The target is a dinitrogenase iron-molybdenum cofactor biosynthesis protein.

Target sequence: MRIAVSATEADYNVAGVDPRFGRCSFFIIYDTETGEWSSFPNPAKDAVGGAAIKAVEFLKSKNVDVVVTGNLGPNATSSLTAAGIRAITGVTGKVLNAVKRAGE

Starting nanobody, numbered sequentially along the chain: EVQLVESGGGLVQPGGSLRLSCAASGYSTSDYTYGWYRQAPGKGREFVAAIPSKGTTYYADSVKGRFTISRDNSKNTVYLQMNSLRAEDTAVYYCAAYSYKKAVTDYWGQGTQVTVSS

In silico complex, binder last:
Amino acid sequence: MRIAVSATEADYNVAGVDPRFGRCSFFIIYDTETGEWSSFPNPAKDAVGGAAIKAVEFLKSKNVDVVVTGNLGPNATSSLTAAGIRAITGVTGKVLNAVKRAGE
Amino acid sequence: EVQLVESGGGLVQPGGSLRLSCAASGYSTSDYTYGWYRQAPGKGREFVAAIPSKGTTYYADSVKGRFTISRDNSKNTVYLQMNSLRAEDTAVYYCAAYSYKKAVTDYWGQGTQVTVSS
């Protein structure tokens, strides 16, 4: 299972959850099968429009199963559902703790 | 398919500089984002810097102001200029290529060792 967290910075040891989904600074991905962490700049952060759609395309290209984030709008919710990506919302605090929410 | 080969690593004193190169070959496009990652012994792979085909470069907070990523699309080469090196910068540095489009695979180089030691 590959879990993405919208993150305020790249270092998973210290990063907080970014409350924005489509325009978060980074996506940090944890692979529960390998225990590996990967950090990627969010390509949608500076999009003129369609940030939610572009962010979802990126997560799909990284084989993400679950995203953990703060806030989702209707467009982001619809796009994630269409991509088959489960969303866990309303999450704050550190990425290291937030990633555990995907097991709930 | 893309192949990435890093070069320019080595032994350097604290405060010194190195320039890493990443030569891309195969089906390279200008649409790729290139990144540098590093891995110290006993640690996970850490993001260092990224340069998309368009727009803003990105840096880890730990290297901002000291490292500069750049690219030369005519040579399919990405560079990492590393200044003011510190012992904690010691790691194997990997080049990566990926697309925000539906790429099947991210590509990784074999790595180049950087050692910062007195």

All structures and outcomes here are computed predictions for the interface, not measurements.

## Design 1: A50P and D106Y

The binder takes A50P in CDR2 and D106Y in CDR3. The starting nanobody cannot be placed reliably on the target, so neither old residue has a known partner. The pair is a predicted loss for binding. The variant's placement is also uncertain, leaving no contacts to explain why.

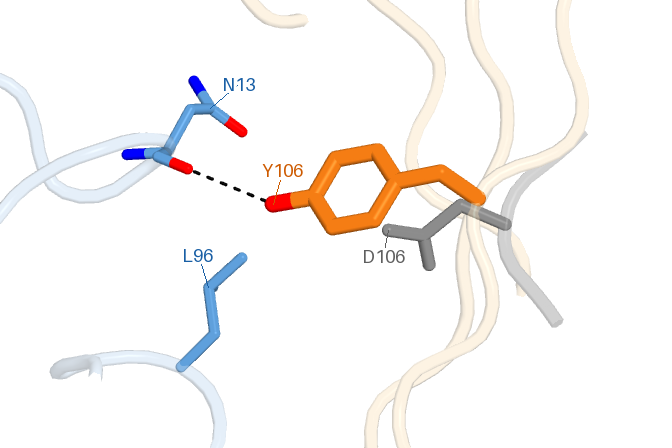
D106Y near target N13 and L96, with the old binder overlaid on the new pose, the old side chain gray, the new one orange and target residues blue. The close-ups each come from a single predicted structure, whose polar contacts are dashed; the text goes by what most predictions agree on, which may be fewer bonds.

## Design 2: P52S

P52S replaces a CDR2 proline of the starting nanobody, again without known partners. With serine in place, the binder is predicted to bind far better, and this becomes the best design so far. The complex is now well defined, with S52 hydrogen-bonding to D46 in a target loop. Serine can donate a hydrogen bond to a carboxylate, which proline cannot, and freeing the backbone may also help CDR2 settle.

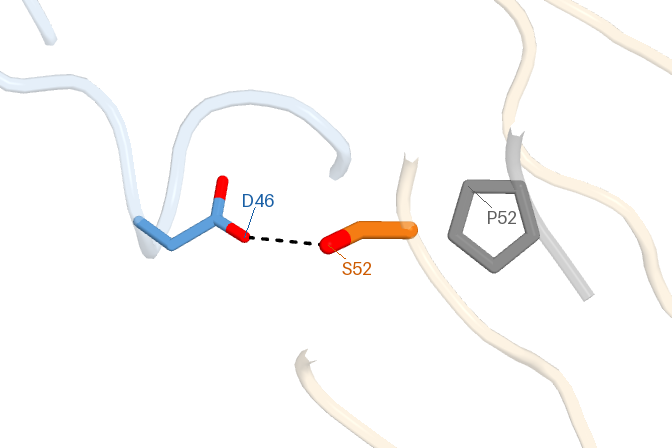
P52S beside target D46.

## Design 3: T33H, K54I and Y58N

Binder T33, in CDR1, grazes target P43, and binder K54, in CDR2, rests against target D46. Binder Y58, also in CDR2, lies against target F26, P41 and K45 and hydrogen-bonds to the N42 backbone. The T33H, K54I, Y58N variant is predicted to lose much affinity. It has no reliable placement. Losing the broad tyrosine contact is a likely cause, though the edits are not separated.

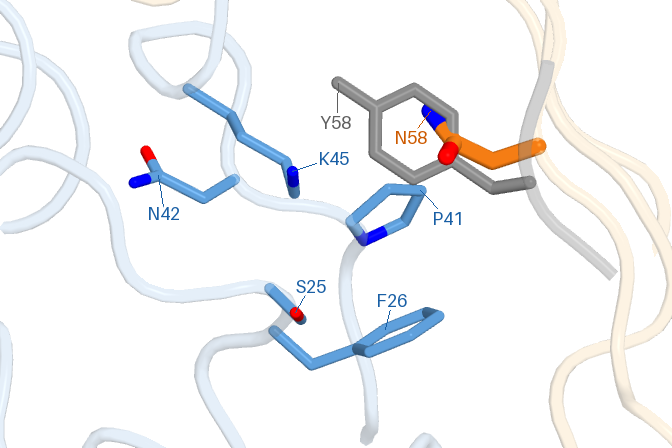
Y58N among target S25, F26, P41, N42 and K45.

## Design 4: T56M, Y58D and Y100D

Alongside another replacement of Y58, this design changes binder T56, which touches and hydrogen-bonds to target D46, and CDR3's Y100, which contacts target P43, K54 and F58. The combination is a large predicted loss, with no dependable complex. Methionine lacks threonine's hydroxyl, and the aspartates put charge where rings covered largely nonpolar surface, so any of the three could contribute.

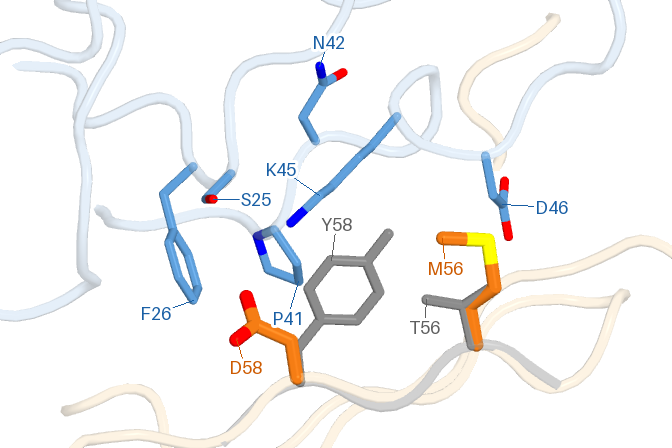
Y58D and T56M overlaid on the earlier pose, near target F26, P41, N42, K45 and D46.

## Design 5: T56I, Y100S and D106N

Binder T56 and Y100 change again, along with D106, which forms a salt bridge to K62 on a target helix. With these edits, the binder is expected to bind far worse. Its position becomes uncertain. Isoleucine keeps threonine's branching without its hydroxyl, serine gives up the ring, and asparagine removes the charge, so several contacts probably weaken together.

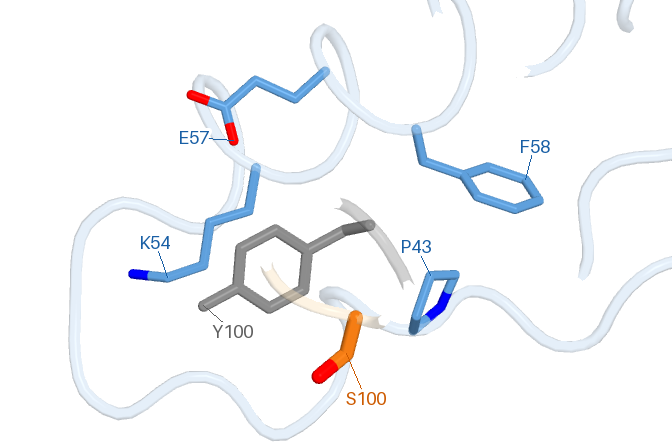
Y100S overlaid on the earlier pose, near target P43, K54, E57 and F58.

## Design 6: Y58L

Y58L alone replaces the binder tyrosine that spans target F26, P41 and K45 and reaches the N42 backbone. The variant is predicted to lose much affinity, and it no longer docks convincingly. Here the effect belongs to one position. Leucine is hydrophobic but has neither a flat ring nor a hydroxyl, suggesting that this patch needs tyrosine's shape, its hydrogen bond or both. That could also account for designs 3 and 4.

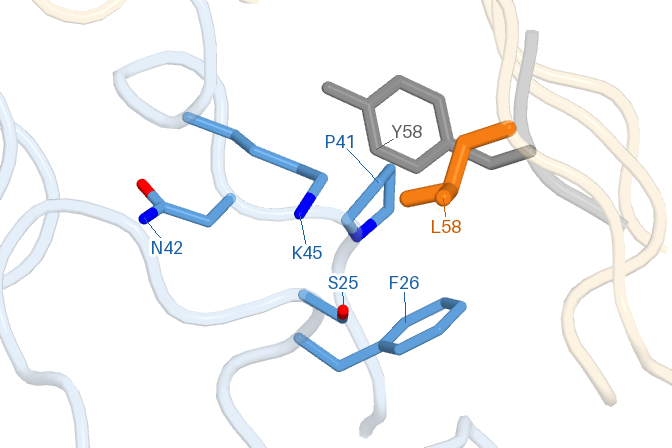
Y58L among target S25, F26, P41, N42 and K45.

## Design 7: S52T and T56Y

Binder S52 and T56 both hydrogen-bond to target D46. Changing them to threonine and tyrosine is a large predicted loss for binding, and the complex becomes ill defined. Both replacements keep a hydroxyl, so its position probably matters: tyrosine carries it much farther out, and threonine adds a methyl beside it.

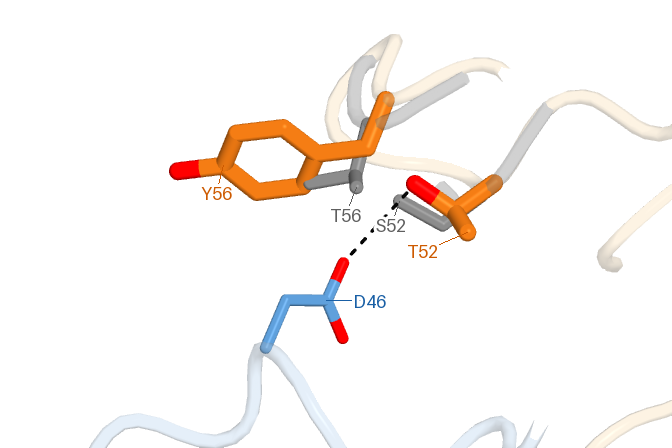
T56Y and S52T around target D46.

## Design 8: T33S, Y98M and Y100E

Binder T33 brushes target P43, Y98 in CDR3 lies against target P41 and F58, and Y100 covers target P43, K54 and F58. With all three replaced, the binder is modelled to bind far worse. No trustworthy placement emerges. Removing both rings may strip the cover from the target's prolines and phenylalanine, and glutamate may sit poorly near target E57.

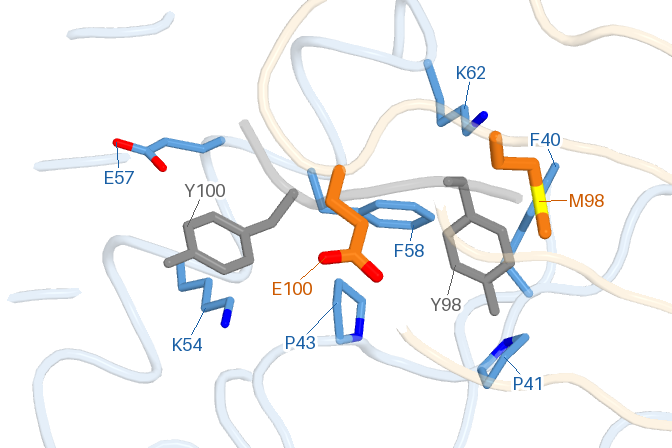
Y98M and Y100E near target P41, P43, K54, E57 and F58.

## Design 9: T33L and Y100F

T33L enlarges the binder residue that only skims target P43, while Y100F removes the hydroxyl from the ring against target P43, K54 and F58. The variant is predicted to gain affinity and becomes the best design so far.

L33 now sits firmly against target P43, and F100 touches target P43, A44 and K54. Binder Y98 moves from target P41 to P43, V104 meets target S61, and T56 loses its close fit against target D46. Better nonpolar burial of P43 is a reasonable explanation, though neither edit is tested alone.

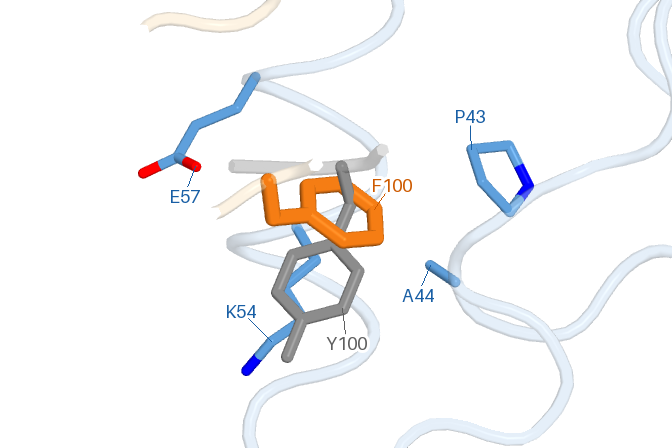
Y100F near target P43, A44, K54 and E57, with the old binder overlaid on the new pose.

## Design 10: Y34L, T57L and F100Y

Binder Y34 in CDR1 and T57 in CDR2 have no consistent target partners, while F100 touches target P43, A44 and K54. Two leucines and a return to tyrosine make a predicted gain for binding, and all three carry forward. Neither leucine engages the target steadily, and Y100 keeps only P43. These contacts do not explain the gain, but phenylalanine at 100 appears dispensable.

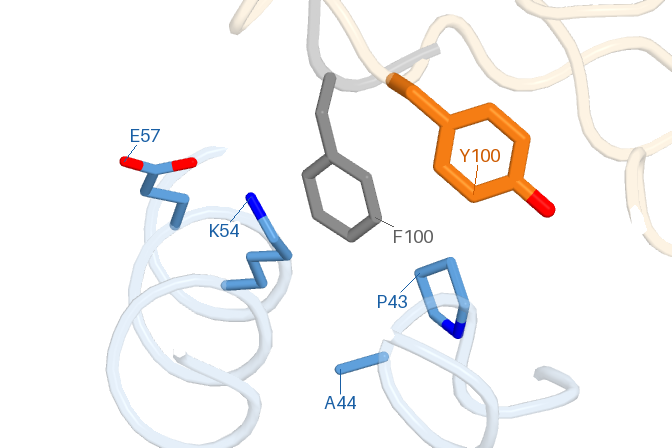
F100Y near target P43, A44, K54 and E57.

## Design 11: A50G, S52Y and Y98S

Binder A50 touches target P41, S52 hydrogen-bonds to target D46, and Y98 rests on target P43 and F58. With these edits in place, the binder is expected to bind far worse.

The binder shifts. Y52 lies along target P41, N42 and P43, bonding to the P41 backbone, and S98 hydrogen-bonds to target K62. However, G50 makes no steady contact, L33 leaves target P43, and binder K54 and T56 lose their hold on target D46. The new contacts apparently cannot make up for those displaced.

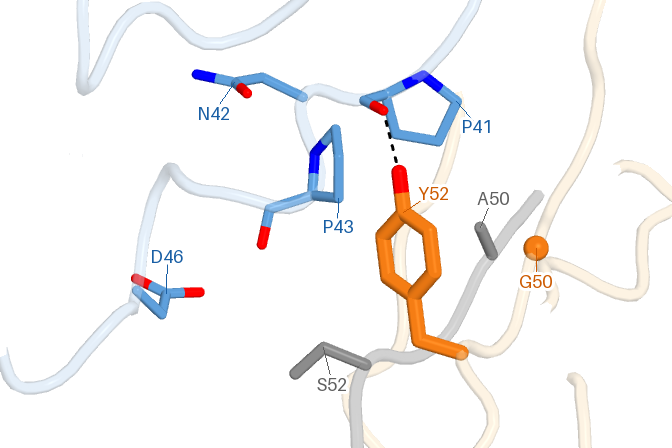
S52Y and A50G near target P41, N42, P43 and D46.

## Design 12: A50F, T56K and Y98M

These edits replace the binder's alanine against target P41, its threonine bonded to D46 and its tyrosine against P43 and F58. The variant is predicted to lose much affinity and cannot be positioned reliably. Phenylalanine may crowd P41, and methionine gives up a ring. Lysine complements D46 in charge but may be too long to stand in for threonine.

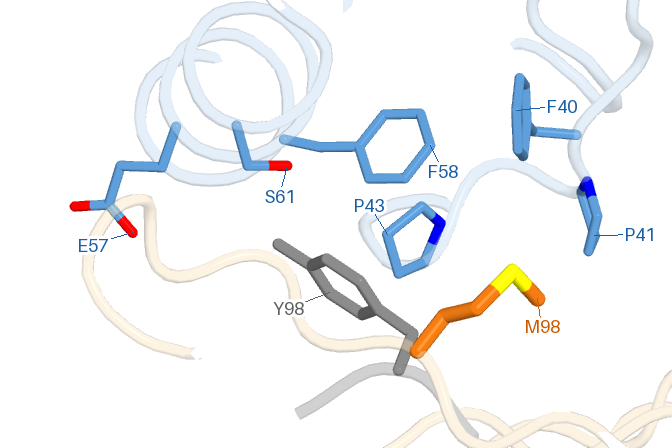
Y98M overlaid on the earlier pose, near target P41, P43, F58 and S61.

## Design 13: T29I, K54G and V104G

Binder T29 in CDR1 has no regular partner, K54 leans on target D46, and V104 just reaches target S61. Together the edits are a large predicted loss. I29 finds no steady partner, while G54 and G104 only graze D46 and S61. Less contact with D46 and extra flexibility from the glycines may contribute, although the visible changes are small for such a drop.

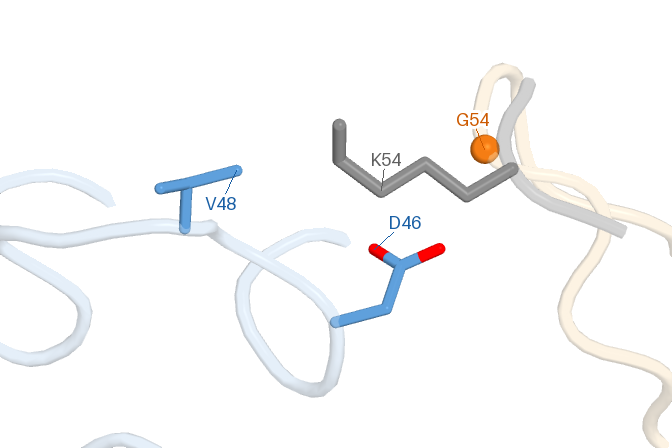
K54G beside target D46 and V48.

## Design 14: A50Y, K54F and A103V

Binder A50 sits against target P41 and K54 against target D46, while A103 in CDR3 has no stable contact. With these larger or more hydrophobic residues, the binder is predicted to bind far worse. Its placement is unresolved. Tyrosine may overfill the space at P41, and phenylalanine removes a positive charge beside an acidic residue.

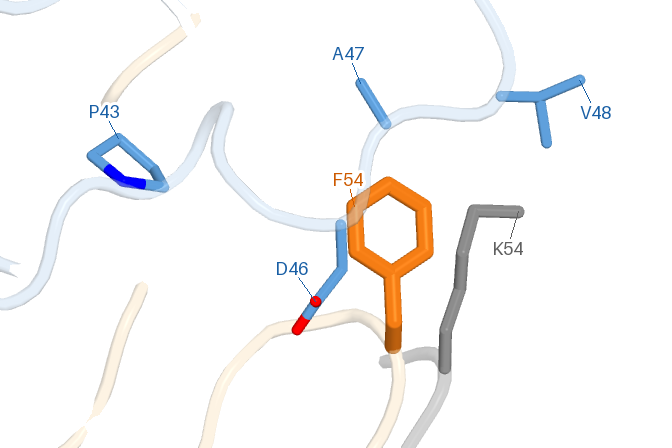
K54F near target P43, D46, A47 and V48.

## Design 15: L33G, K54L and Y98F

In the best design so far, L33 covers target P41 and P43, K54 meets target D46, and Y98 contacts target P43 and F58. This variant is expected to lose much affinity. L54 still touches D46, and F98 lies on both prolines but leaves F58. G33 has no steady contact, and binder A50 loses P41. Losing the leucine over the prolines is a plausible cause, as is losing the charge beside D46.

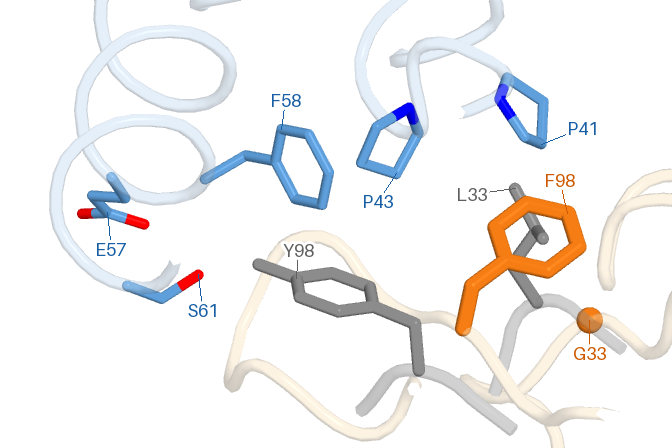
Y98F and L33G near target P41, P43, F58 and S61.

## Design 16: Y32F, V104P and D106S

Binder Y32 in CDR1 has no lasting contact, V104 brushes target S61, and D106 makes the salt bridge to target K62. The combination is a predicted gain for binding and becomes the best design so far.

Neither F32 nor P104 contacts the target steadily. S106 hydrogen-bonds to K62, and the binder's framework Y37 now meets target F40. Proline may stiffen CDR3 in a useful shape, though no edit can be credited alone. The salt bridge is apparently not essential.

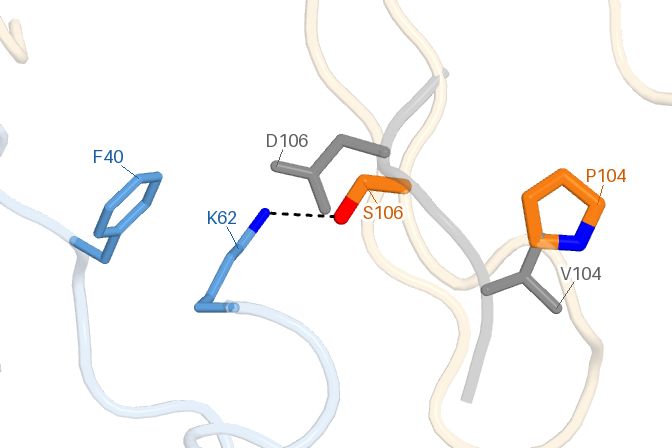
D106S and V104P near target F40 and K62.

## Design 17: T105A

Binder T105 in CDR3 rests against S61 on the target helix. With alanine in its place, the binder is predicted to bind about the same, so T105 stays. A105 loses the contact, suggesting that it contributes little.

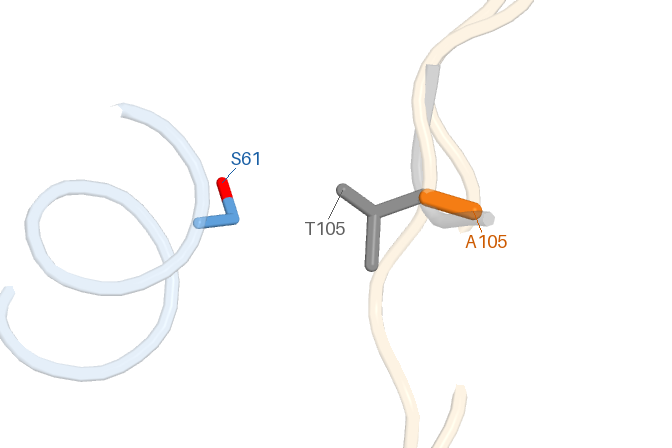
T105A beside target S61.

## What this target wants

The best overall is design 16, predicted to bind far better than the start and with a confidently modelled interface. It carries Y32F, T33L, Y34L, P52S, T57L, V104P and D106S.

Final sequence: EVQLVESGGGLVQPGGSLRLSCAASGYSTSDFLLGWYRQAPGKGREFVAAISSKGTLYYADSVKGRFTISRDNSKNTVYLQMNSLRAEDTAVYYCAAYSYKKAPTSYWGQGTQVTVSS

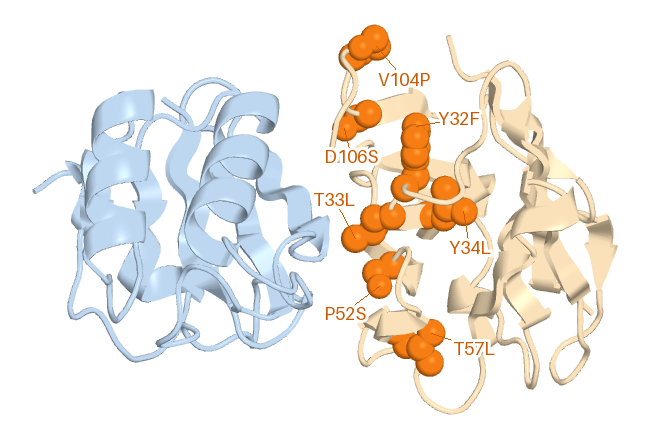
The final complex, with the target pale blue, the binder pale orange and side chains that differ from the start as orange spheres.

The predictions favor small hydroxyl side chains at binder 52 and 56, bonded to target D46, with binder K54 alongside reaching that residue's backbone. They also favor tyrosine at binder 58, spanning target F26, P41 and K45 and bonding to the N42 backbone. S52 and Y58 have the clearest support, because single edits isolate them.

Around target P41 and P43, the models favor nonpolar cover: leucine at binder 33, a compact alanine at 50, tyrosine at 98 extending to target F58, and tyrosine or phenylalanine at 100. The binder's framework adds Y37 against target S39 and F40, and F47 against target A10, F26, S39 and P41. Neither is varied, nor is binder D61, which sits near the like charge of target E9. Toward the target helix, binder 105 tolerates alanine, and serine or aspartate at 106 can engage target K62.

The predictions argue against proline at binder 52 and against replacing Y58. On the weaker evidence of combined edits, they also disfavor bulk at 50, 52 or 56, glycine at 33, removing the lysine at 54, and giving up the rings at 98 and 100.